The target, a serine kinase from Paenibacillus or possibly one domain of it, had this sequence: MVNHKVTVLNQMGLHTRPVKEIVKTAGGFRSEILIKRETKTANAKSFVSTIALGAARGTELLLTAEGEDEEQALREIVELFENKFGED

The starting binder was a nanobody, numbered here sequentially along its chain: EVQLVESGGGLVQAGGSLRLFCAASGFTSSIGYWAWLRQAPGKRREWVALILYSGDTDYADSVKDRFTISRDNAKNTVSLQMNSLKPEDTAIYFCAREDGEYFLLWGQGTQVTVSS

Backbone model:
């Protein structure tokens, strides 16, 4: 299992478009990928659970990945956050 | 038990069309998204298309304007219309479905082969 802390950097936060990008990327990996916000945990392959995080700009999240492709999965999801999901 | 069964694959000449279908059993919710993914020999599985509960769609650049994803919530099915097929589209195609907080793995896949 690997993990990495990210911050939501884009102005609109985790609205429909960023979450769509997350599920598309995560869905290509075999690993379980979780996004943790304090007391909430979302499955990165689930649009419903991820959008429900309500993560605004400035929110810190813990990403975890566990599986045979966990390192690549985590790296690609981290890159989405770092690139502001192609926004801003 | 929840199952996804793909169908509609086959052999087609370049420029031709195919329509893939996927049926899910055991799902009761319409709020999950559907997706199609594909895997060509020697390549990593890649996403092809998705359709959200809202009807919002997204496509890989390589298939944009040639493929159309549609869903039928009453029948718990998704389809992929594939037009202007190219040899590069040759792959095993998998459907995937979200149901609540669970992401189900894709089914067994259906082979699409496009000959020149």
């Amino acid at each position: 299992m690997v993990n990495h802390k990210v911050t939501v950097l884009n102005q609109m936060g985790l609205h429909t478009r960023p979450v769509k990008e997350i599920v598309k990327t995560a869905g290509g990996f075999r690993s379980e990928i979780l996004i943790k916000r304090e007391t909430k945990t979302a499955n990165a392959k689930s649009f419903v659970s991820t959008i429900a995080l309500g993560a605004a700009r400035g929110t810190e999240l813990l990403l975890t990945a566990e599986g045979e492709d966990e390192e690549q999965a985590l790296r690609e999801i981290v890159e989405l956050f770092e690139n502001k999901f192609g926004e801003d | 038990e929840v199952q996804l069964v793909e169908s509609g694959g086959g052999l087609v000449q370049a420029g031709g069309s195919l329509r893939l279908f996927c049926a899910a059993s055991g799902f009761t919710s319409s709020i999950g998204y559907w997706a199609w993914l594909r895997q060509a020999p020697g390549k990593r599985r890649e996403w092809v298309a998705l359709i959200l509960y809202s009807g919002d769609t997204d496509y890989a650049d390589s298939v944009k304007d040639r493929f159309t994803i549609s869903r039928d919530n009453a029948k718990n099915t998704v389809s992929l219309q594939m037009n202007s097929l190219k040899p590069e589209d040759t792959a095993i195609y998998f459907c995937a479905r979200e149901d609540g907080e669970y992401f189900l793995l894709w089914g067994q896949g259906t082979q699409v082969t496009v000959s020149s």

The site combined a helical face of the target, bearing K20, E21, V23 and K24, with a patch running from N43 through the K45–S46 loop to F47, V48 and S49. The nanobody met the former mainly with CDR2 and the latter with CDR3, while its CDR1 residue Y33 spanned the two. Nothing here was measured: every structure and every effect on binding was predicted.

The first step was D58→L + G100→S + F103→Y. In CDR2, D58 had formed a salt bridge with target K24, near the like-charged E21. In CDR3, G100 had grazed target S46 and V48, and F103 had rested on target K45. The combination was a large predicted loss for binding, and no reliable complex emerged. Losing the salt bridge may have contributed, although no replacement was tested alone.

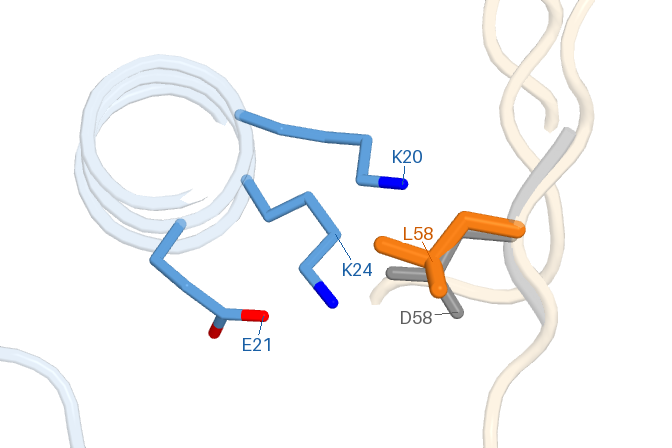
D58→L overlaid on the earlier pose near target K20, E21 and K24, with the old side chain gray, the new one orange and target residues blue. The close-ups each come from a single predicted structure, whose polar contacts are dashed; the description keeps to bonds found in a majority of the models.

Next came T57→S, at a CDR2 residue that only brushed target K20. Recognition of the target was predicted to continue essentially unaltered. Serine kept the light contact, though binder D58 stopped leaning on target K24. The threonine methyl group apparently mattered little, and the starting design remained the running best.

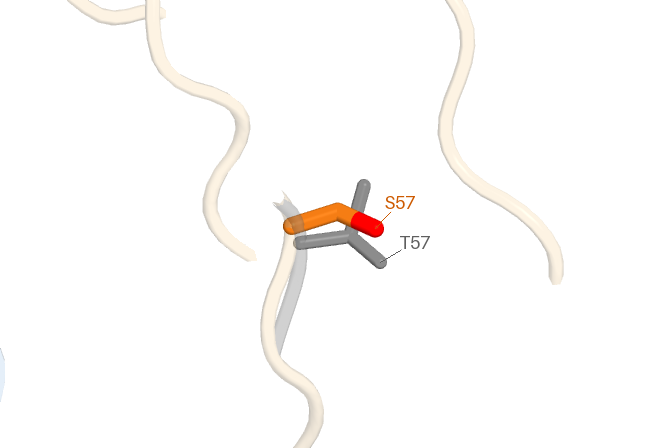
T57→S, with no target residue near enough to be drawn.

L52→A + G100→K + F103→Q combined the removal of a CDR2 leucine lying against target F47 with replacements at the CDR3 residues beside target S46, V48 and K45. It left the modelled hold on the target about as it was and was not kept. The binder sat differently, with none of the new residues in sustained contact, so the tie did not show that leucine was dispensable in the original pose.

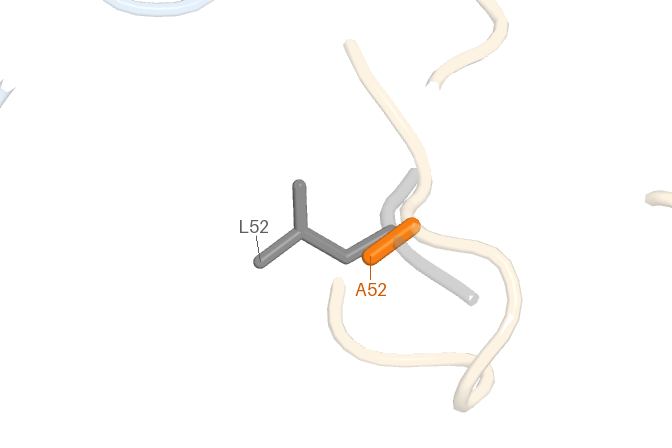
L52→A, with the old binder overlaid on the new pose and no target residue within drawing range.

T57→S + G100→D + E101→D involved only glancing contacts: T57 with target K20, G100 with target S46 and V48, and E101 with target N43, S46 and S49. The predicted interface was far more stable, and this became the running best. None of the new residues touched the target consistently. Instead, binder Y102 settled against target V48 and S49, and binder D58 added a salt bridge to target K20 while easing off the side of K24. Since T57→S alone had been neutral, the aspartates may have helped by reshaping CDR3.

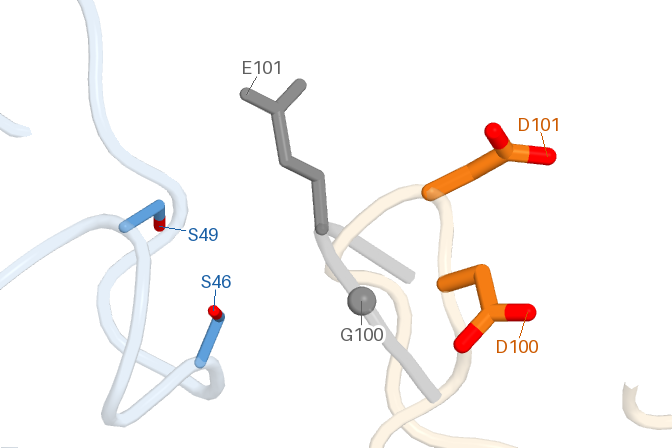
E101→D and G100→D beside target S46 and S49.

D56→Q + D58→E + L104→E altered the CDR2 aspartates, both paired with target K20 and D58 also with K24, along with a CDR3 leucine resting on target K45. Relative to the running best, it was predicted to bind far worse, and its placement was uncertain. Glutamine removed a charge and glutamate moved another outward, either of which could have upset the lysine pairing.

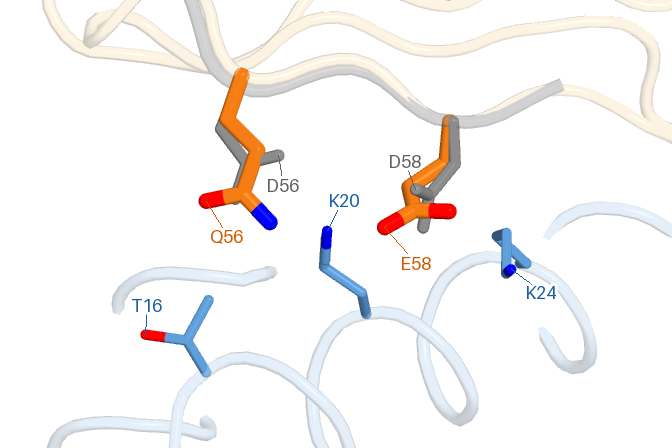
D58→E and D56→Q overlaid on the earlier pose, with target T16, K20 and K24.

In Y33→K + L50→A + L104→E, the tyrosine had lain against target V23 and F47 and hydrogen-bonded to the K45 backbone. L50, in CDR2, had touched target K24, and L104 target K45. The result was a large computed loss for binding. In a changed pose, K33 hydrogen-bonded to target S46 and met V48, A50 skimmed target V48 and A52, and E104 lay against target F47. These contacts apparently could not replace the original nonpolar fit.

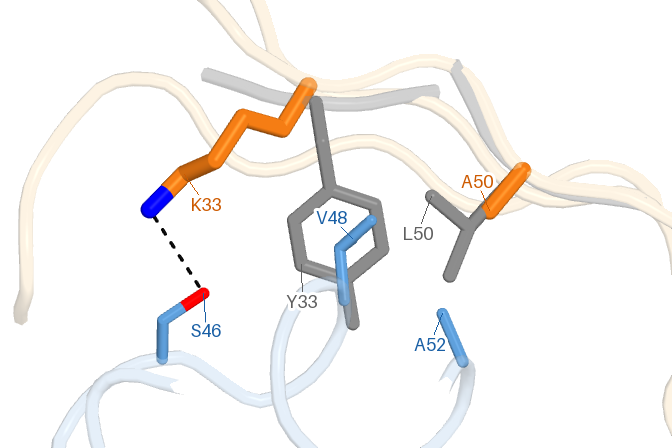
Y33→K and L50→A near target S46, V48 and A52, with the old binder overlaid on the new pose.

L52→A + D56→Y + Y102→D reached both halves of the site. L52 had lain against target K20 and F47, D56 had paired with K20, and Y102 had covered target V48 and S49 while its backbone hydrogen-bonded to N43. Predicted recognition deteriorated sharply, with no dependable docking. Giving up nonpolar surface and a salt bridge together was a likely cause.

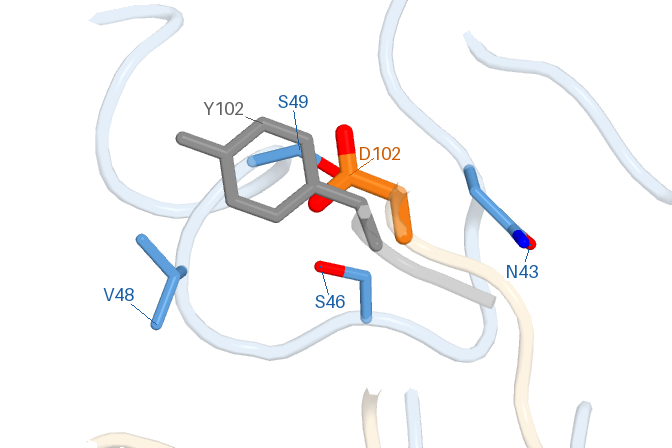
Y102→D overlaid on the earlier pose among target N43, S46, V48 and S49.

E98→F + Y102→W + L104→H lay wholly in CDR3. E98 had nestled against target S46, F47 and V48, hydrogen-bonding to the serine and to the backbone of the other two. Y102 had covered target V48 and S49, and L104 had met target K45. The modelled hold became much looser, and the arrangement doubtful. A carboxylate suits the exposed backbone amides at the start of a helix, and phenylalanine could not have supplied such bonds, though the other replacements may also have hurt.

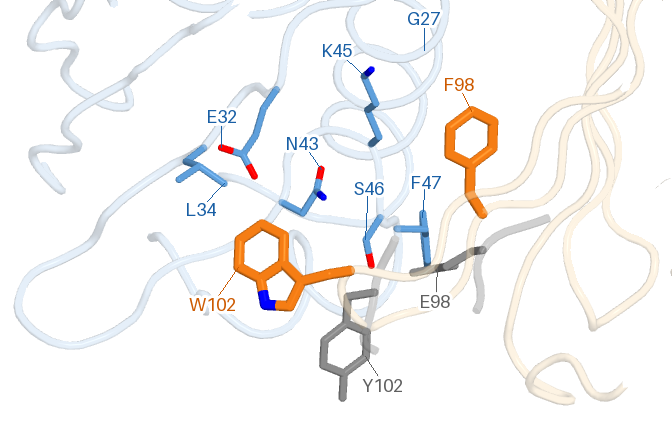
E98→F and Y102→W, with target residues including N43, K45, S46 and F47.

L50→Y + D56→S + Y102→M replaced the leucine against target K24, an aspartate paired with target K20 and the ring over target V48 and S49. The interface was predicted to be far less stable, and no convincing pose was found. Crowding at position 50, the missing charge and the loss of a rigid ring were all possible causes.

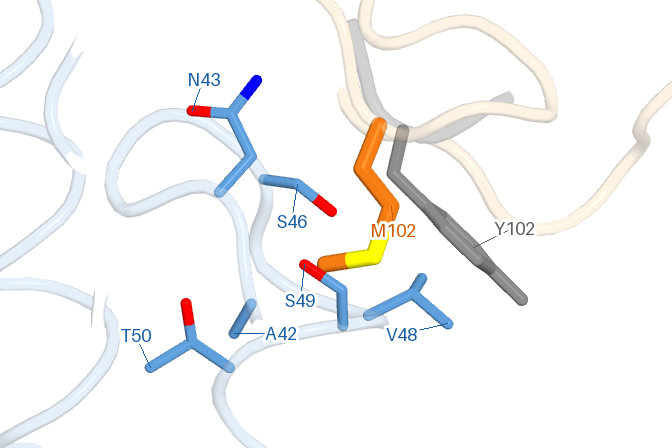
Y102→M overlaid on the earlier pose near target N43, S46, V48 and S49.

L52→Y changed only the leucine lying against target K20 and F47. Relative to the running best, it was expected to bind far worse, and it could not be placed reliably. The longer, rigid ring probably did not fit the space that leucine filled.

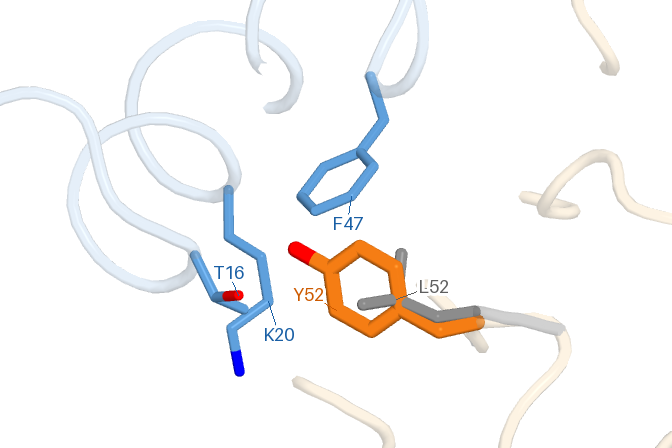
L52→Y overlaid on the earlier pose beside target T16, K20 and F47.

L52→R put a flexible, charged side chain at the same spot beside target K20 and F47. It was a plain predicted loss for binding. The binder shifted, and arginine found no lasting partner. A positive charge was plausibly ill suited to a nonpolar contact next to a lysine.

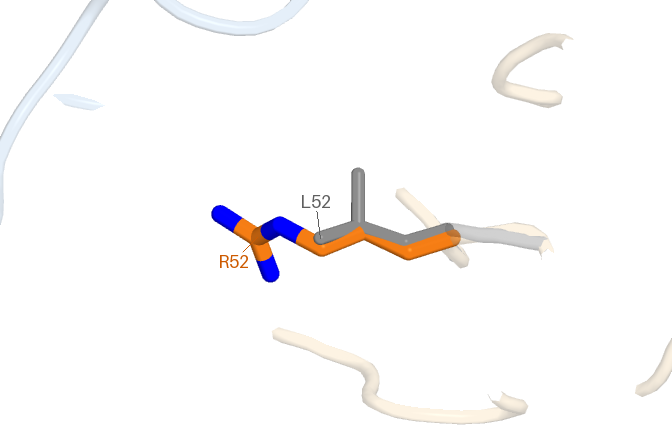
L52→R, with the old binder overlaid on the new pose and no target residue close enough to show.

Y102→F removed just the hydroxyl from the ring over target V48 and S49. Predicted recognition improved, and the variant became the running best. Phenylalanine retained those contacts and the backbone hydrogen bond to target N43, and also met target S46. The ring may have seated more easily without a polar group to accommodate.

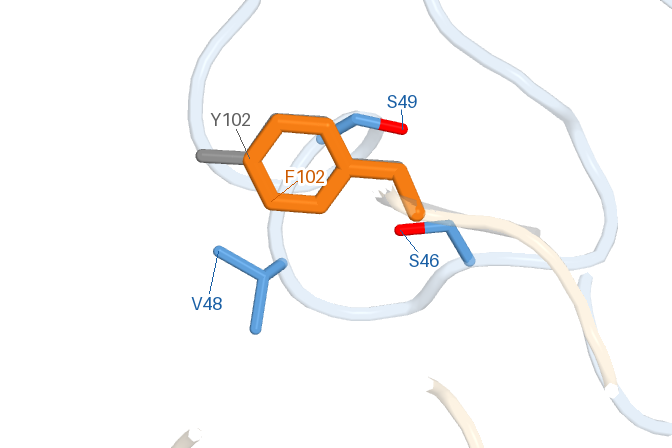
Y102→F against target S46, V48 and S49.

L50→W + D56→H + E98→L replaced the leucine now touching target K20 and K24, an aspartate bridged to K20, and the glutamate bonded to target S46, F47 and V48. It left the computed hold far looser, without a trustworthy pose. Both acidic anchors were gone and tryptophan added bulk, so several explanations were open.

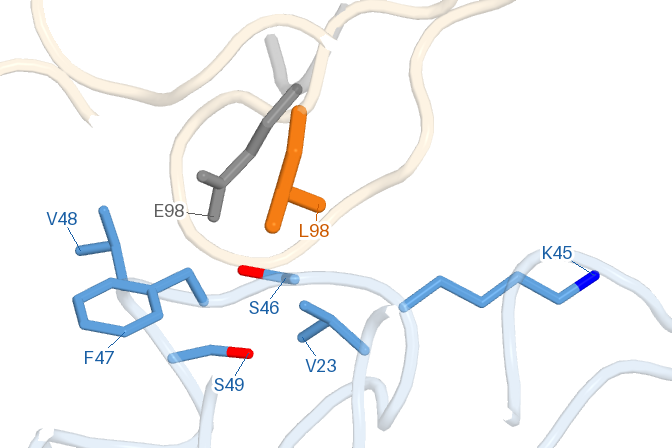
E98→L overlaid on the earlier pose, with target V23 and K45 through S49.

F102→G stripped away the side chain covering target S46, V48 and S49. The modelled interface was much less stable, and the binder had no well-defined position. Glycine could in principle still make the backbone bond to target N43, so the loss probably reflected the missing ring, a more flexible loop, or both.

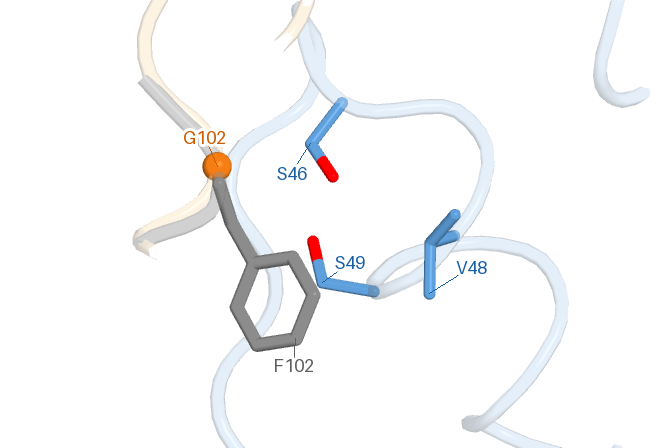
F102→G beside target S46, V48 and S49.

L52→Y + E98→M + F103→M altered the leucine at target K20 and F47, the glutamate at target S46 through V48, and a phenylalanine that now only grazed target N43. Relative to the running best, predicted binding was far worse, with no credible docking. L52→Y alone had done as much, so little could be learned about the methionines.

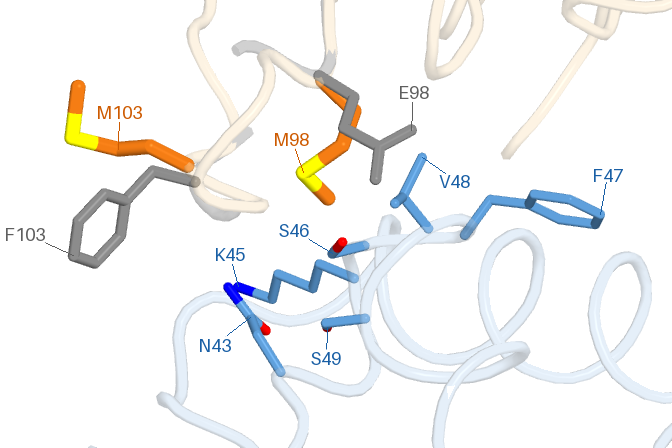
E98→M and F103→M overlaid on the earlier pose near target N43 and K45 through S49.

L50→F + D56→N + D58→N changed the CDR2 cluster that held target K20 and K24 through a leucine contact and salt bridges. It was a large predicted loss for binding, and the pose was unresolved. Asparagine keeps roughly the shape of aspartate, which pointed to charge as important, although the larger residue at position 50 could also have been responsible.

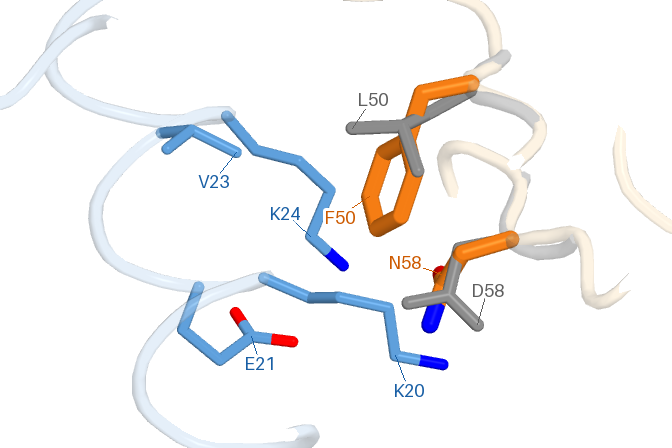
L50→F and D58→N overlaid on the earlier pose, with target K20, E21, V23 and K24.

Y53→S concerned a CDR2 tyrosine with no persistent target contact. Recognition was predicted to continue much as before, and the running best stood. Serine likewise stayed clear of the target, as suited a position outside the interface.

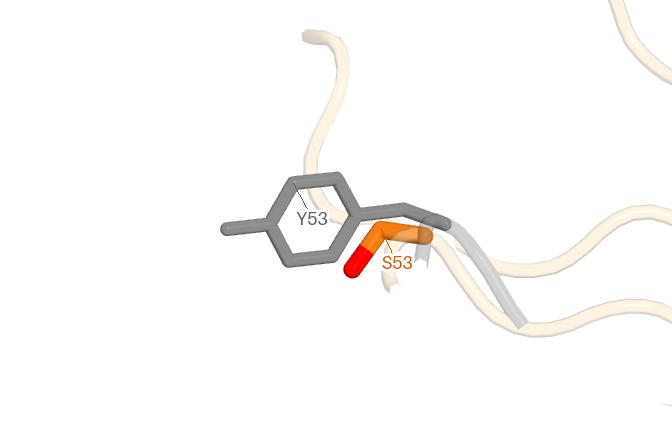
Y53→S, with no target residue near enough to appear.

Y53→S + D99→T + F103→Q joined that replacement to others in CDR3, where D99 had made no sustained contact and F103 had brushed target N43. It left the predicted hold tighter and was carried forward. S53 and T99 stayed off the target, and Q103 still only brushed N43. Since Y53→S alone had been neutral, the CDR3 pair probably contributed, but the contacts did not explain the gain.

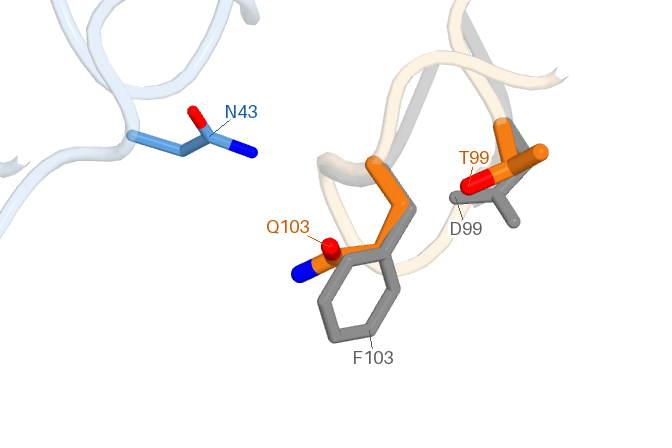
F103→Q and D99→T, with target N43.

Y33→W + L50→W + S57→F enlarged the tyrosine at target V23, F47 and K45, the leucine at target K20 and K24, and the serine grazing K20. The predicted interface was far less stable, and no secure pose emerged. The added bulk may have kept the surfaces apart, and tryptophan lacked the tyrosine hydroxyl that had probably bonded to the target backbone.

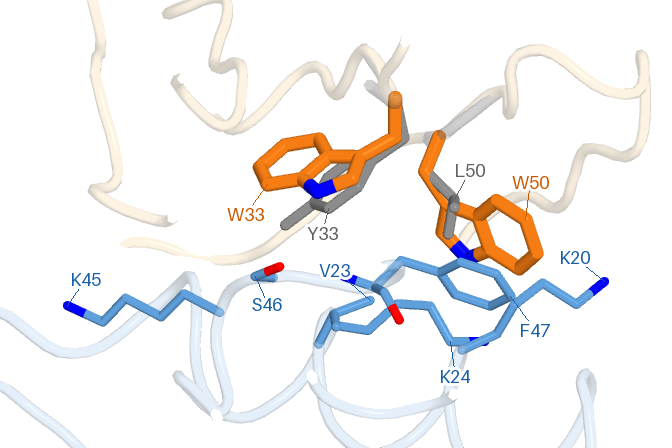
Y33→W and L50→W overlaid on the earlier pose, with target K20, V23, K24 and K45 through F47.

The best design overall carried Y53→S + T57→S + D99→T + G100→D + E101→D + Y102→F + F103→Q. Its interface was modelled with confidence, and it was predicted to bind far better than the start.

Its sequence was: EVQLVESGGGLVQAGGSLRLFCAASGFTSSIGYWAWLRQAPGKRREWVALILSSGDSDYADSVKDRFTISRDNAKNTVSLQMNSLKPEDTAIYFCARETDDFQLLWGQGTQVTVSS

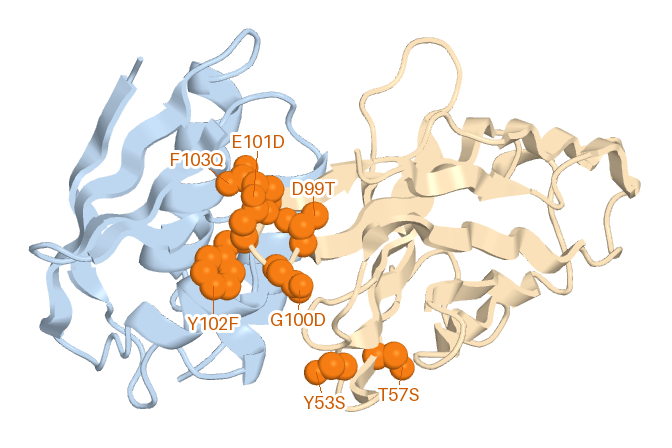
The final complex, with the target pale blue, the binder pale orange and side chains differing from the start as orange spheres.

The predictions favored a binder that met target K20 and K24 with the short acids D56 and D58, flanked by the leucines L50 and L52, the latter also reaching target F47. At the neighboring patch they favored Y33 against target V23, F47 and the K45 backbone, the E98 carboxylate at target S46 and the F47–V48 backbone, and phenylalanine at 102 over target V48 and S49. Binder W47 against target K24, L104 against target K45 and the salt bridge from binder R44 to target E76 completed the interface. Binder positions 53 and 57 tolerated serine, and the gains from combined replacements came at CDR3's periphery, through residues with little direct contact.

The clearest things to avoid were tyrosine or arginine at 52 and glycine at 102. Every variant that altered Y33, L50, D56, D58, E98 or L104 was also predicted to bind far worse, but always with other replacements present, so the case for keeping each of those residues was less direct.